Client: My target is a ubiquitin-like domain-containing protein from a Thermoprotei archaeon: MGRKLCLEFRGSLTRHFGDVVCVDVEDCPTLRDVVVRLAFERRAPVNHEYILFSAGDEYVGPDTDVCSIGSSRIAVHYVHPGG

My starting design is a 91-residue minibinder: SEFERRKRRYKAKLEKQFRAVGQPAEIKVFRSRDDGRIVVLVIPKPEDDPNEEVLAMHFFAPPDATDDEIDEIADAIFARVMRTLREIENQ

Predicted structure:
Amino acid sequence: MGRKLCLEFRGSLTRHFGDVVCVDVEDCPTLRDVVVRLAFERRAPVNHEYILFSAGDEYVGPDTDVCSIGSSRIAVHYVHPGG
Amino acid sequence: SEFERRKRRYKAKLEKQFRAVGQPAEIKVFRSRDDGRIVVLVIPKPEDDPNEEVLAMHFFAPPDATDDEIDEIADAIFARVMRTLREIENQ
Repeated sequence: MGRKLCLEFRGSLTRHFGDVVCVDVEDCPTLRDVVVRLAFERRAPVNHEYILFSAGDEYVGPDTDVCSIGSSRIAVHYVHPGG
Repeated sequence: SEFERRKRRYKAKLEKQFRAVGQPAEIKVFRSRDDGRIVVLVIPKPEDDPNEEVLAMHFFAPPDATDDEIDEIADAIFARVMRTLREIENQ
């Protein structure tokens, strides 16, 4: 059954996506897949290695299937890996 | 919870370090859903534009670090962020 997933963009990502983008999720893509698709549609030049996802106090890996996430809202950060 | 206690310690230590050198920074701490590691996100803020993000870095830390280990990890995180900021400023 389709569900609405809302991505809350932070930092420099807001210039490309705005503050929030909500999508209908019907086929259980990964979080990475959703952002890659949005970046393509918006012609946003983002480096996928620099995307961090969180839900409340949890870090959610980019290969997490969106159907396995209990939250309908995911924060998206543009970050440099430090180690 | 143990996570909340560790989160508070990372945040308090790092906020104090950044304040001591006059570099404002936002510190966020998450628990990794997949493996329980702690994720520390550090966002230094520019002095003259606190809404602009010059740099955002994240770091993984063990889920079960002792308080002494947390202090050592926070020291390393702080040093790495400051080194990266200096590298950016010197370009």

How does it sit?

Consultant: All structures and outcomes here come from computation, not measurement. The binder's first strand pairs backbones with the target's D57 to Y59 loop through R31, while F30 lies against target S54, D57, E58 and Y59. Binder V39 and F60 also meet target Y59, and L41 rests on target H77 and V79. In the third strand, A56 and H58 hydrogen bond to the target's tail, at H80 and G82. Binder K7 forms a salt bridge with target D57, while E4 and K28 sit near like charges, target D57 and R10 respectively.

Client: Would A to Q at position 56, H to F at 58 and F to Y at 60 improve the binder?

Consultant: Probably not; it looks far worse. These third-strand residues keep their backbone hydrogen bonds, and F58 adds packing against target H80, but Y60 only grazes target Y59. Losing that aromatic contact may matter, though the mutations can't be separated.

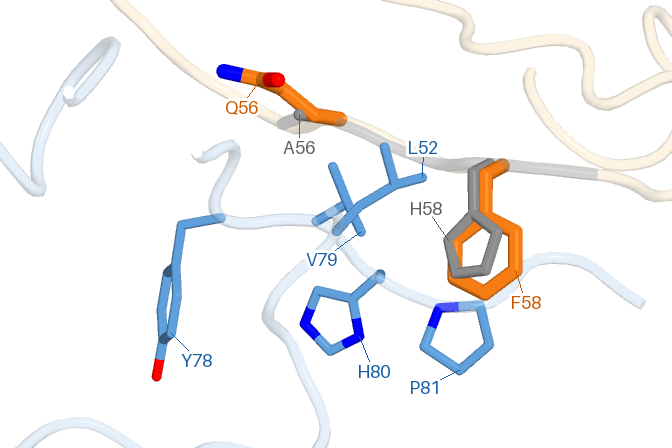
H to F at 58 and A to Q at 56 near target L52, V79 and H80, with old side chains gray, new ones orange and target residues blue. The close-ups each come from a single predicted structure, whose polar contacts are dashed; a bond that most other predictions lack is treated as absent in the text.

Client: Does a candidate with E to D at position 4, F to R at 30 and A to G at 56 bind more tightly or loosely?

Consultant: More loosely, by prediction. D4 keeps a negative charge beside target D57. R30 gains a hydrogen bond to target G56's backbone but leaves E58. G56, with no side chain, loses target V79, as does binder L41. New contacts from binder L55 and M57 apparently don't compensate.

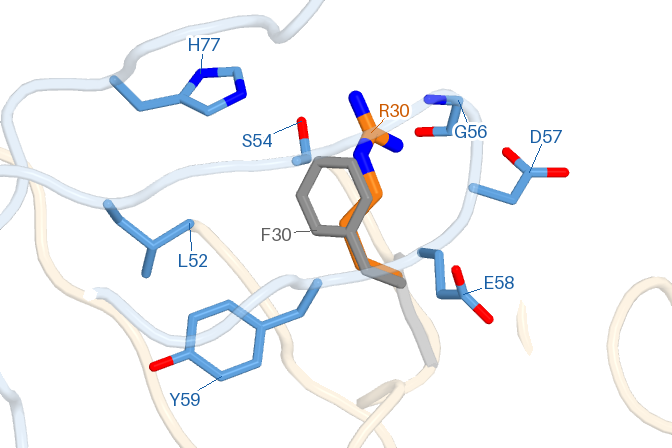
F to R at 30 beside target S54 and G56 to Y59.

Client: Tell me if F to Y at position 3 and F to Y at 59 compromise binding.

Consultant: Yes, predicted binding suffers. In the first helix, Y3 hydrogen bonds to target D57, which F3 only brushed. But Y59 of the binder shifts from target G82 to G83, and binder H58 loses its backbone bond to target H80. The looser tail may outweigh the gain.

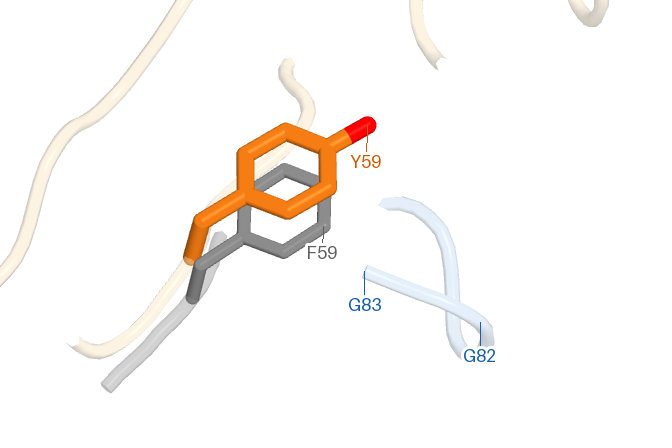
F to Y at 59 near target G82 and G83.

Client: Would V to R at position 29 and S to L at 32 help?

Consultant: Probably not; it looks far worse, with no reliable placement on the target. Both original residues make only glancing contact, with target D57 and Y59 respectively. Larger side chains might disturb the binder's first strand, but that is conjecture.

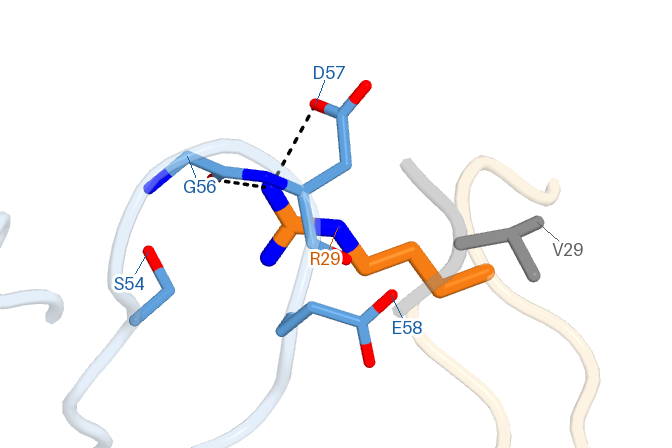
V to R at 29 near target S54, G56, D57 and E58.

Client: Is binding tighter or looser with F to L at position 3 and F to T at 30?

Consultant: Much looser is the prediction, and the binding arrangement becomes uncertain. F3 hardly meets the target, whereas F30 covers target S54 and D57 to Y59. Small, branched threonine cannot supply that broad surface, making it the likelier cause.

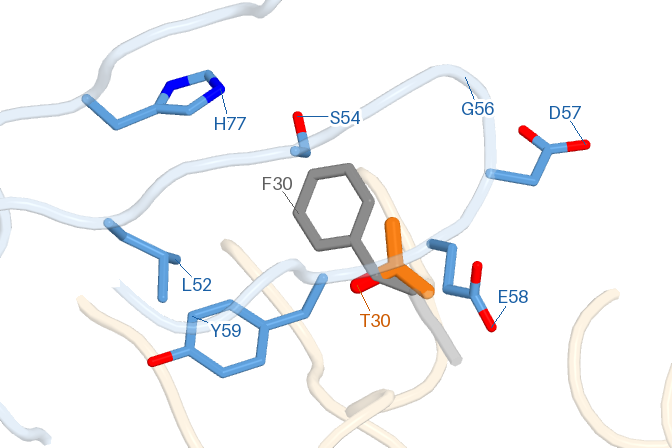
F to T at 30 near target S54, D57, E58 and Y59.

Client: Do Q to R at position 23 and K to Y at 45 compromise binding?

Consultant: They don't; they are predicted to strengthen it. Both are loop positions without lasting target contact before or after, so the interface offers no explanation. This becomes the working design.

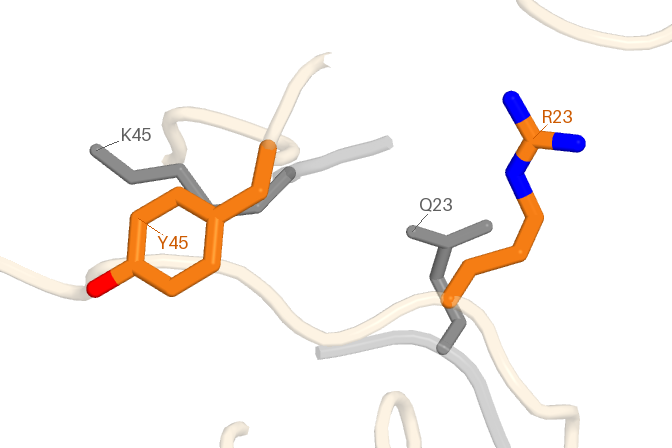
Q to R at 23 and K to Y at 45, with no target residue close enough to draw.

Client: Would F to Y at position 30 and L to Y at 41 improve on that?

Consultant: Probably not; it looks far worse. Both tyrosines keep their predecessors' partners, with second-strand Y41 on target H77 and V79. Binder F3 loses the packing on target D57 that it has in the working design. The hydroxyls may be awkward to bury, but the contacts hardly explain so large a drop.

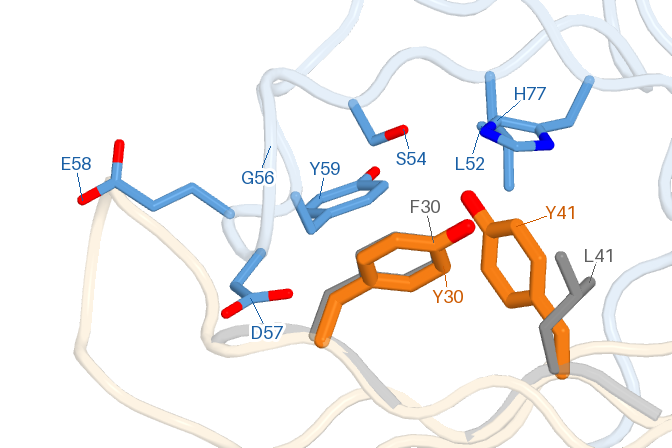
F to Y at 30 and L to Y at 41 near target S54, Y59 and H77.

Client: Does F to M at both positions 59 and 60 tighten or loosen binding?

Consultant: It loosens it in the model. The rings rested on target G82 and Y59 respectively, and neither methionine holds a steady contact. Binder H58 also loses its backbone bond to target H80. Flat, rigid rings may brace this strand better than flexible chains.

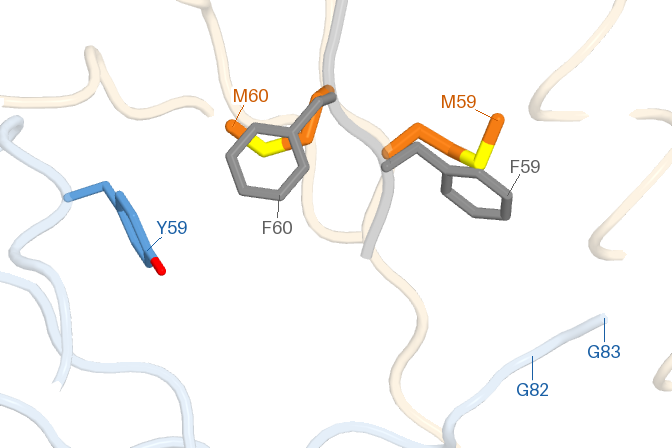
F to M at 59 and 60 near target Y59, G82 and G83.

Client: Tell me if F to M at position 3 and K to L at 7 harm binding.

Consultant: Yes, predicted binding falls sharply. Both helix positions let go of target D57: the ring's packing disappears, and uncharged leucine cannot replace lysine's salt bridge. Binder F60 also leaves target Y59. The target's aspartate seems to favor a positive partner, though neither mutation is isolated.

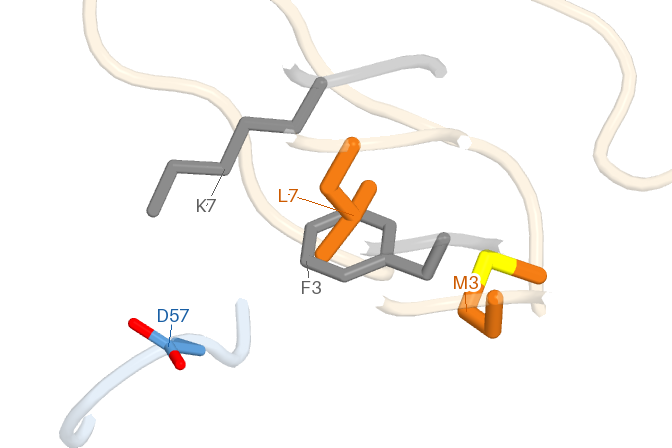
K to L at 7 and F to M at 3 beside target D57.

Client: Would F to S at position 30 and E to D at 53 make a better binder?

Consultant: Probably not; it looks far worse, and no dependable complex emerges. Serine gives up F30's broad packing, while the shorter aspartate might not reach target S12, which loop residue E53 hydrogen bonds to. Either could be responsible.

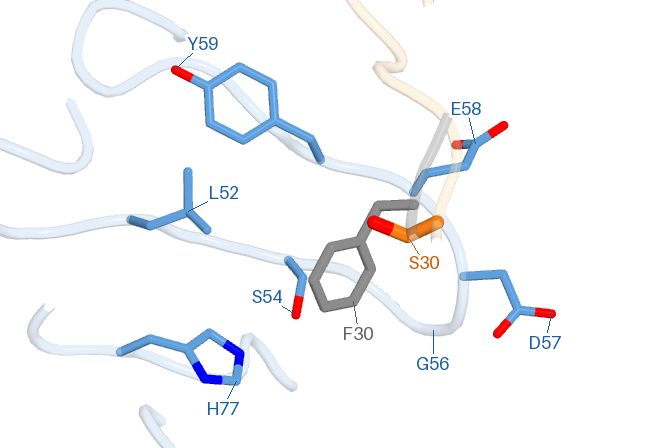
F to S at 30 near target S54, D57, E58 and Y59.

Client: With E to A at position 4 and V to I at 40, is binding tighter or looser?

Consultant: Tighter than the working design, by prediction. Alanine removes a negative charge next to target D57, plausibly easing repulsion. Position 40, in the second strand, has no stable target contact either way, though it could contribute indirectly. Both mutations carry forward.

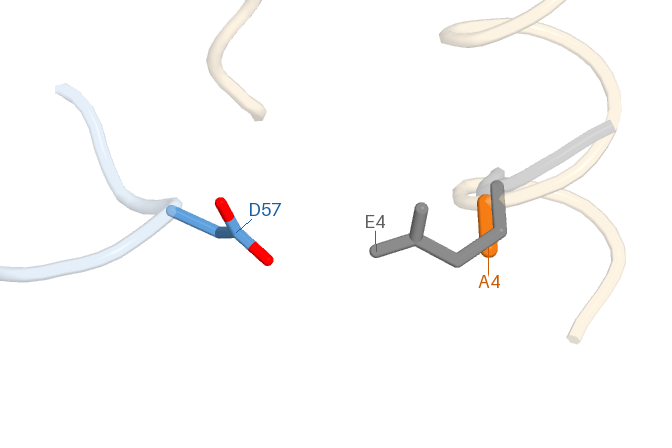
E to A at 4 near target D57.

Client: Do K to L at position 28, P to D at 46 and H to S at 58 compromise binding?

Consultant: No, they strengthen predicted binding. L28 removes a positive charge near target R10 and just brushes target H77. Position 46 stays off the interface. S58 gives up packing on target L52 and P81 but keeps V79, and both it and binder F60 gain backbone bonds to target G83. Less repulsion and closer tail pairing could both help. All three join the working design.

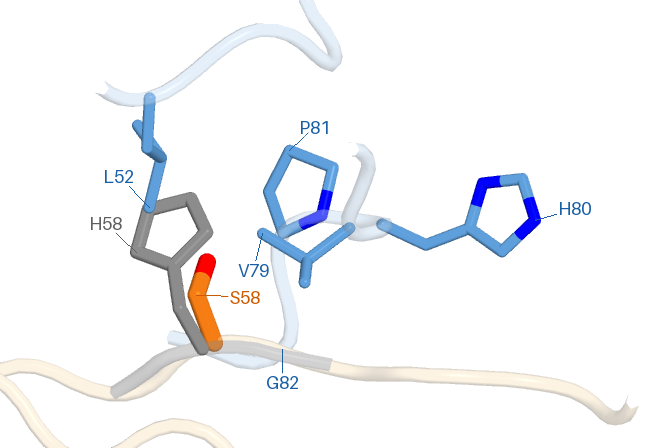
H to S at 58 beside target L52 and V79 to G82.

Client: Would F to Y at position 30, R to F at 33 and S to P at 58 be an improvement?

Consultant: Probably not; it looks far worse. Y30 adds a hydrogen bond to target S54. In the loop, F33 trades arginine's bonds to target S68 for packing on target V60 and T64. P58 loses this position's backbone bonds to the tail; proline has no amide hydrogen to donate, so it likely suits strand pairing poorly.

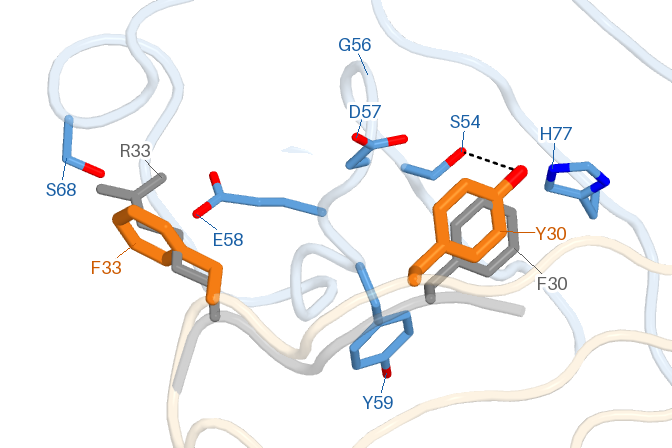
F to Y at 30 and R to F at 33 near target S54, E58, Y59 and S68.

Client: Do R to Y at position 31 and S to G at 58 give tighter or looser binding?

Consultant: Far looser, the model suggests. Y31 preserves the backbone pairing, but G58 loses target V79 and G83. Binder R33 gains a salt bridge to target E58 while losing its bonds to the backbones of target Y59 and S68. Glycine's flexibility may unsettle the strand, though Y31 could share the blame.

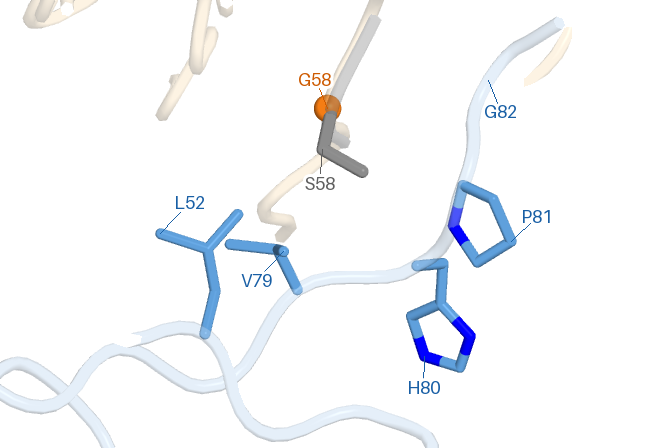
S to G at 58 beside target V79, H80 and G82.

Client: Tell me if R to L at position 33 and S to T at 58 compromise binding.

Consultant: Yes, severely, as predicted. L33 still rests on target E58 but loses the hydrogen bonds to target Y59 and S68. T58 reaches target L52 yet drops the G83 bond. Extra nonpolar contact seems a poor exchange for those polar links.

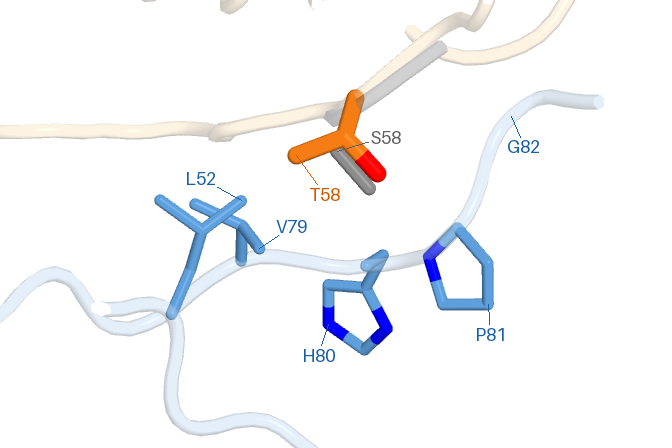
S to T at 58 near target L52, V79 and G82.

Client: Would E to Q at position 53, S to F at 58 and R to K at 80 help?

Consultant: Probably not; it looks worse. Neutral Q53 bonds to the backbones of target S12 and Y78 but forfeits glutamate's salt bridge with target R15. F58 packs more widely, yet both it and binder F60 lack the bonds to target G83. In the second helix, K80 loses arginine's hydrogen bond to target G82. Any of these losses could matter.

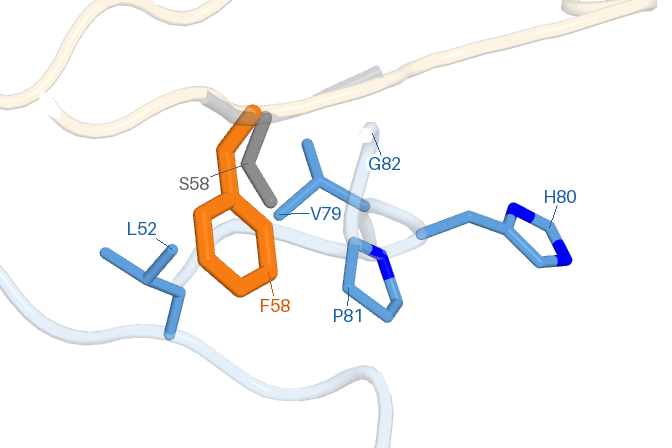
S to F at 58 against target L52, V79, H80 and P81.

Client: Is a candidate with K to R at position 7, A to N at 56 and S to A at 58 tighter or looser?

Consultant: It is expected to be looser. R7 keeps the salt bridge to target D57, and N56 adds a hydrogen bond to target Y78's backbone. A58 retains target V79 but loses the G83 bond, hinting that smallness alone is not enough there.

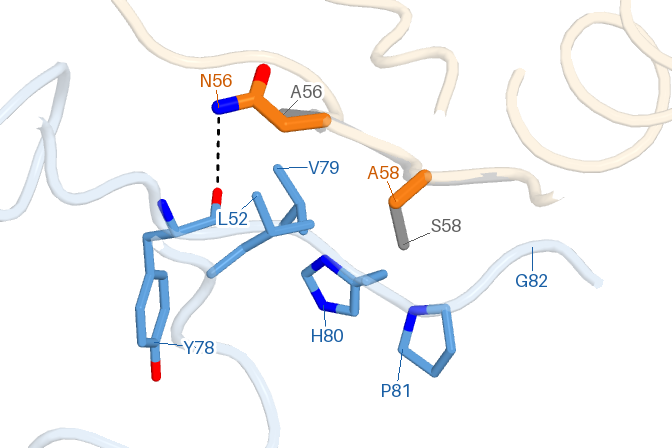
S to A at 58 and A to N at 56 near target Y78, V79, H80 and G82.

Client: Which design is best overall?

Consultant: The working design, predicted to bind far better than the start, with a confidently modelled interface: SEFARRKRRYKAKLEKQFRAVGRPAEILVFRSRDDGRIVILVIPYDEDDPNEEVLAMSFFAPPDATDDEIDEIADAIFARVMRTLREIENQ

It carries A4, R23, L28, I40, Y45, D46 and S58.

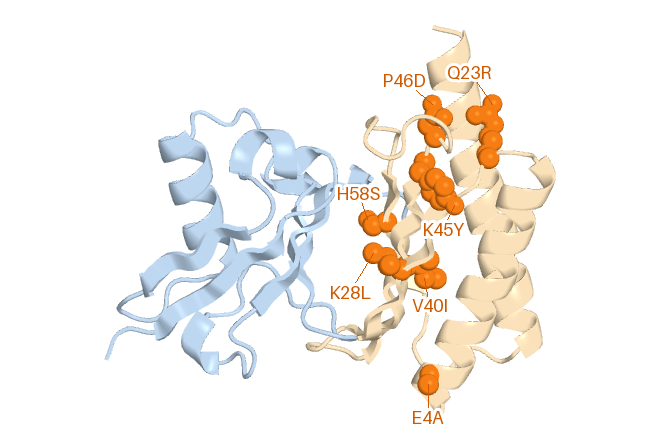
The final complex, with the target pale blue, the binder pale orange and side chains that differ from the start as orange spheres.

Client: So what does this target want?

Consultant: The predictions favor backbone pairing in two places: binder R31 and R33 along the target's D57 to Y59 loop, and binder A56, S58 and F60 along its H80 to G83 tail. Serine is preferred at binder position 58, where every candidate replacing it loses that position's bond to target G83.

Around that pairing, they favor phenylalanine at binder positions 3, 30, 59 and 60, and aliphatic V39 and L41 against target Y59 and V79. The preferred polar partners are binder K7 for target D57, E53 for target R15, R33 for target S68 and R80 for target G82, with neutral residues at binder positions 4 and 28.

They disfavor like charges near target D57 and R10, proline or glycine in the third strand, larger residues at binder positions 29 and 32, and trading those phenylalanines for tyrosine or smaller side chains. Because the mutations come in groups, each single-position preference remains an inference.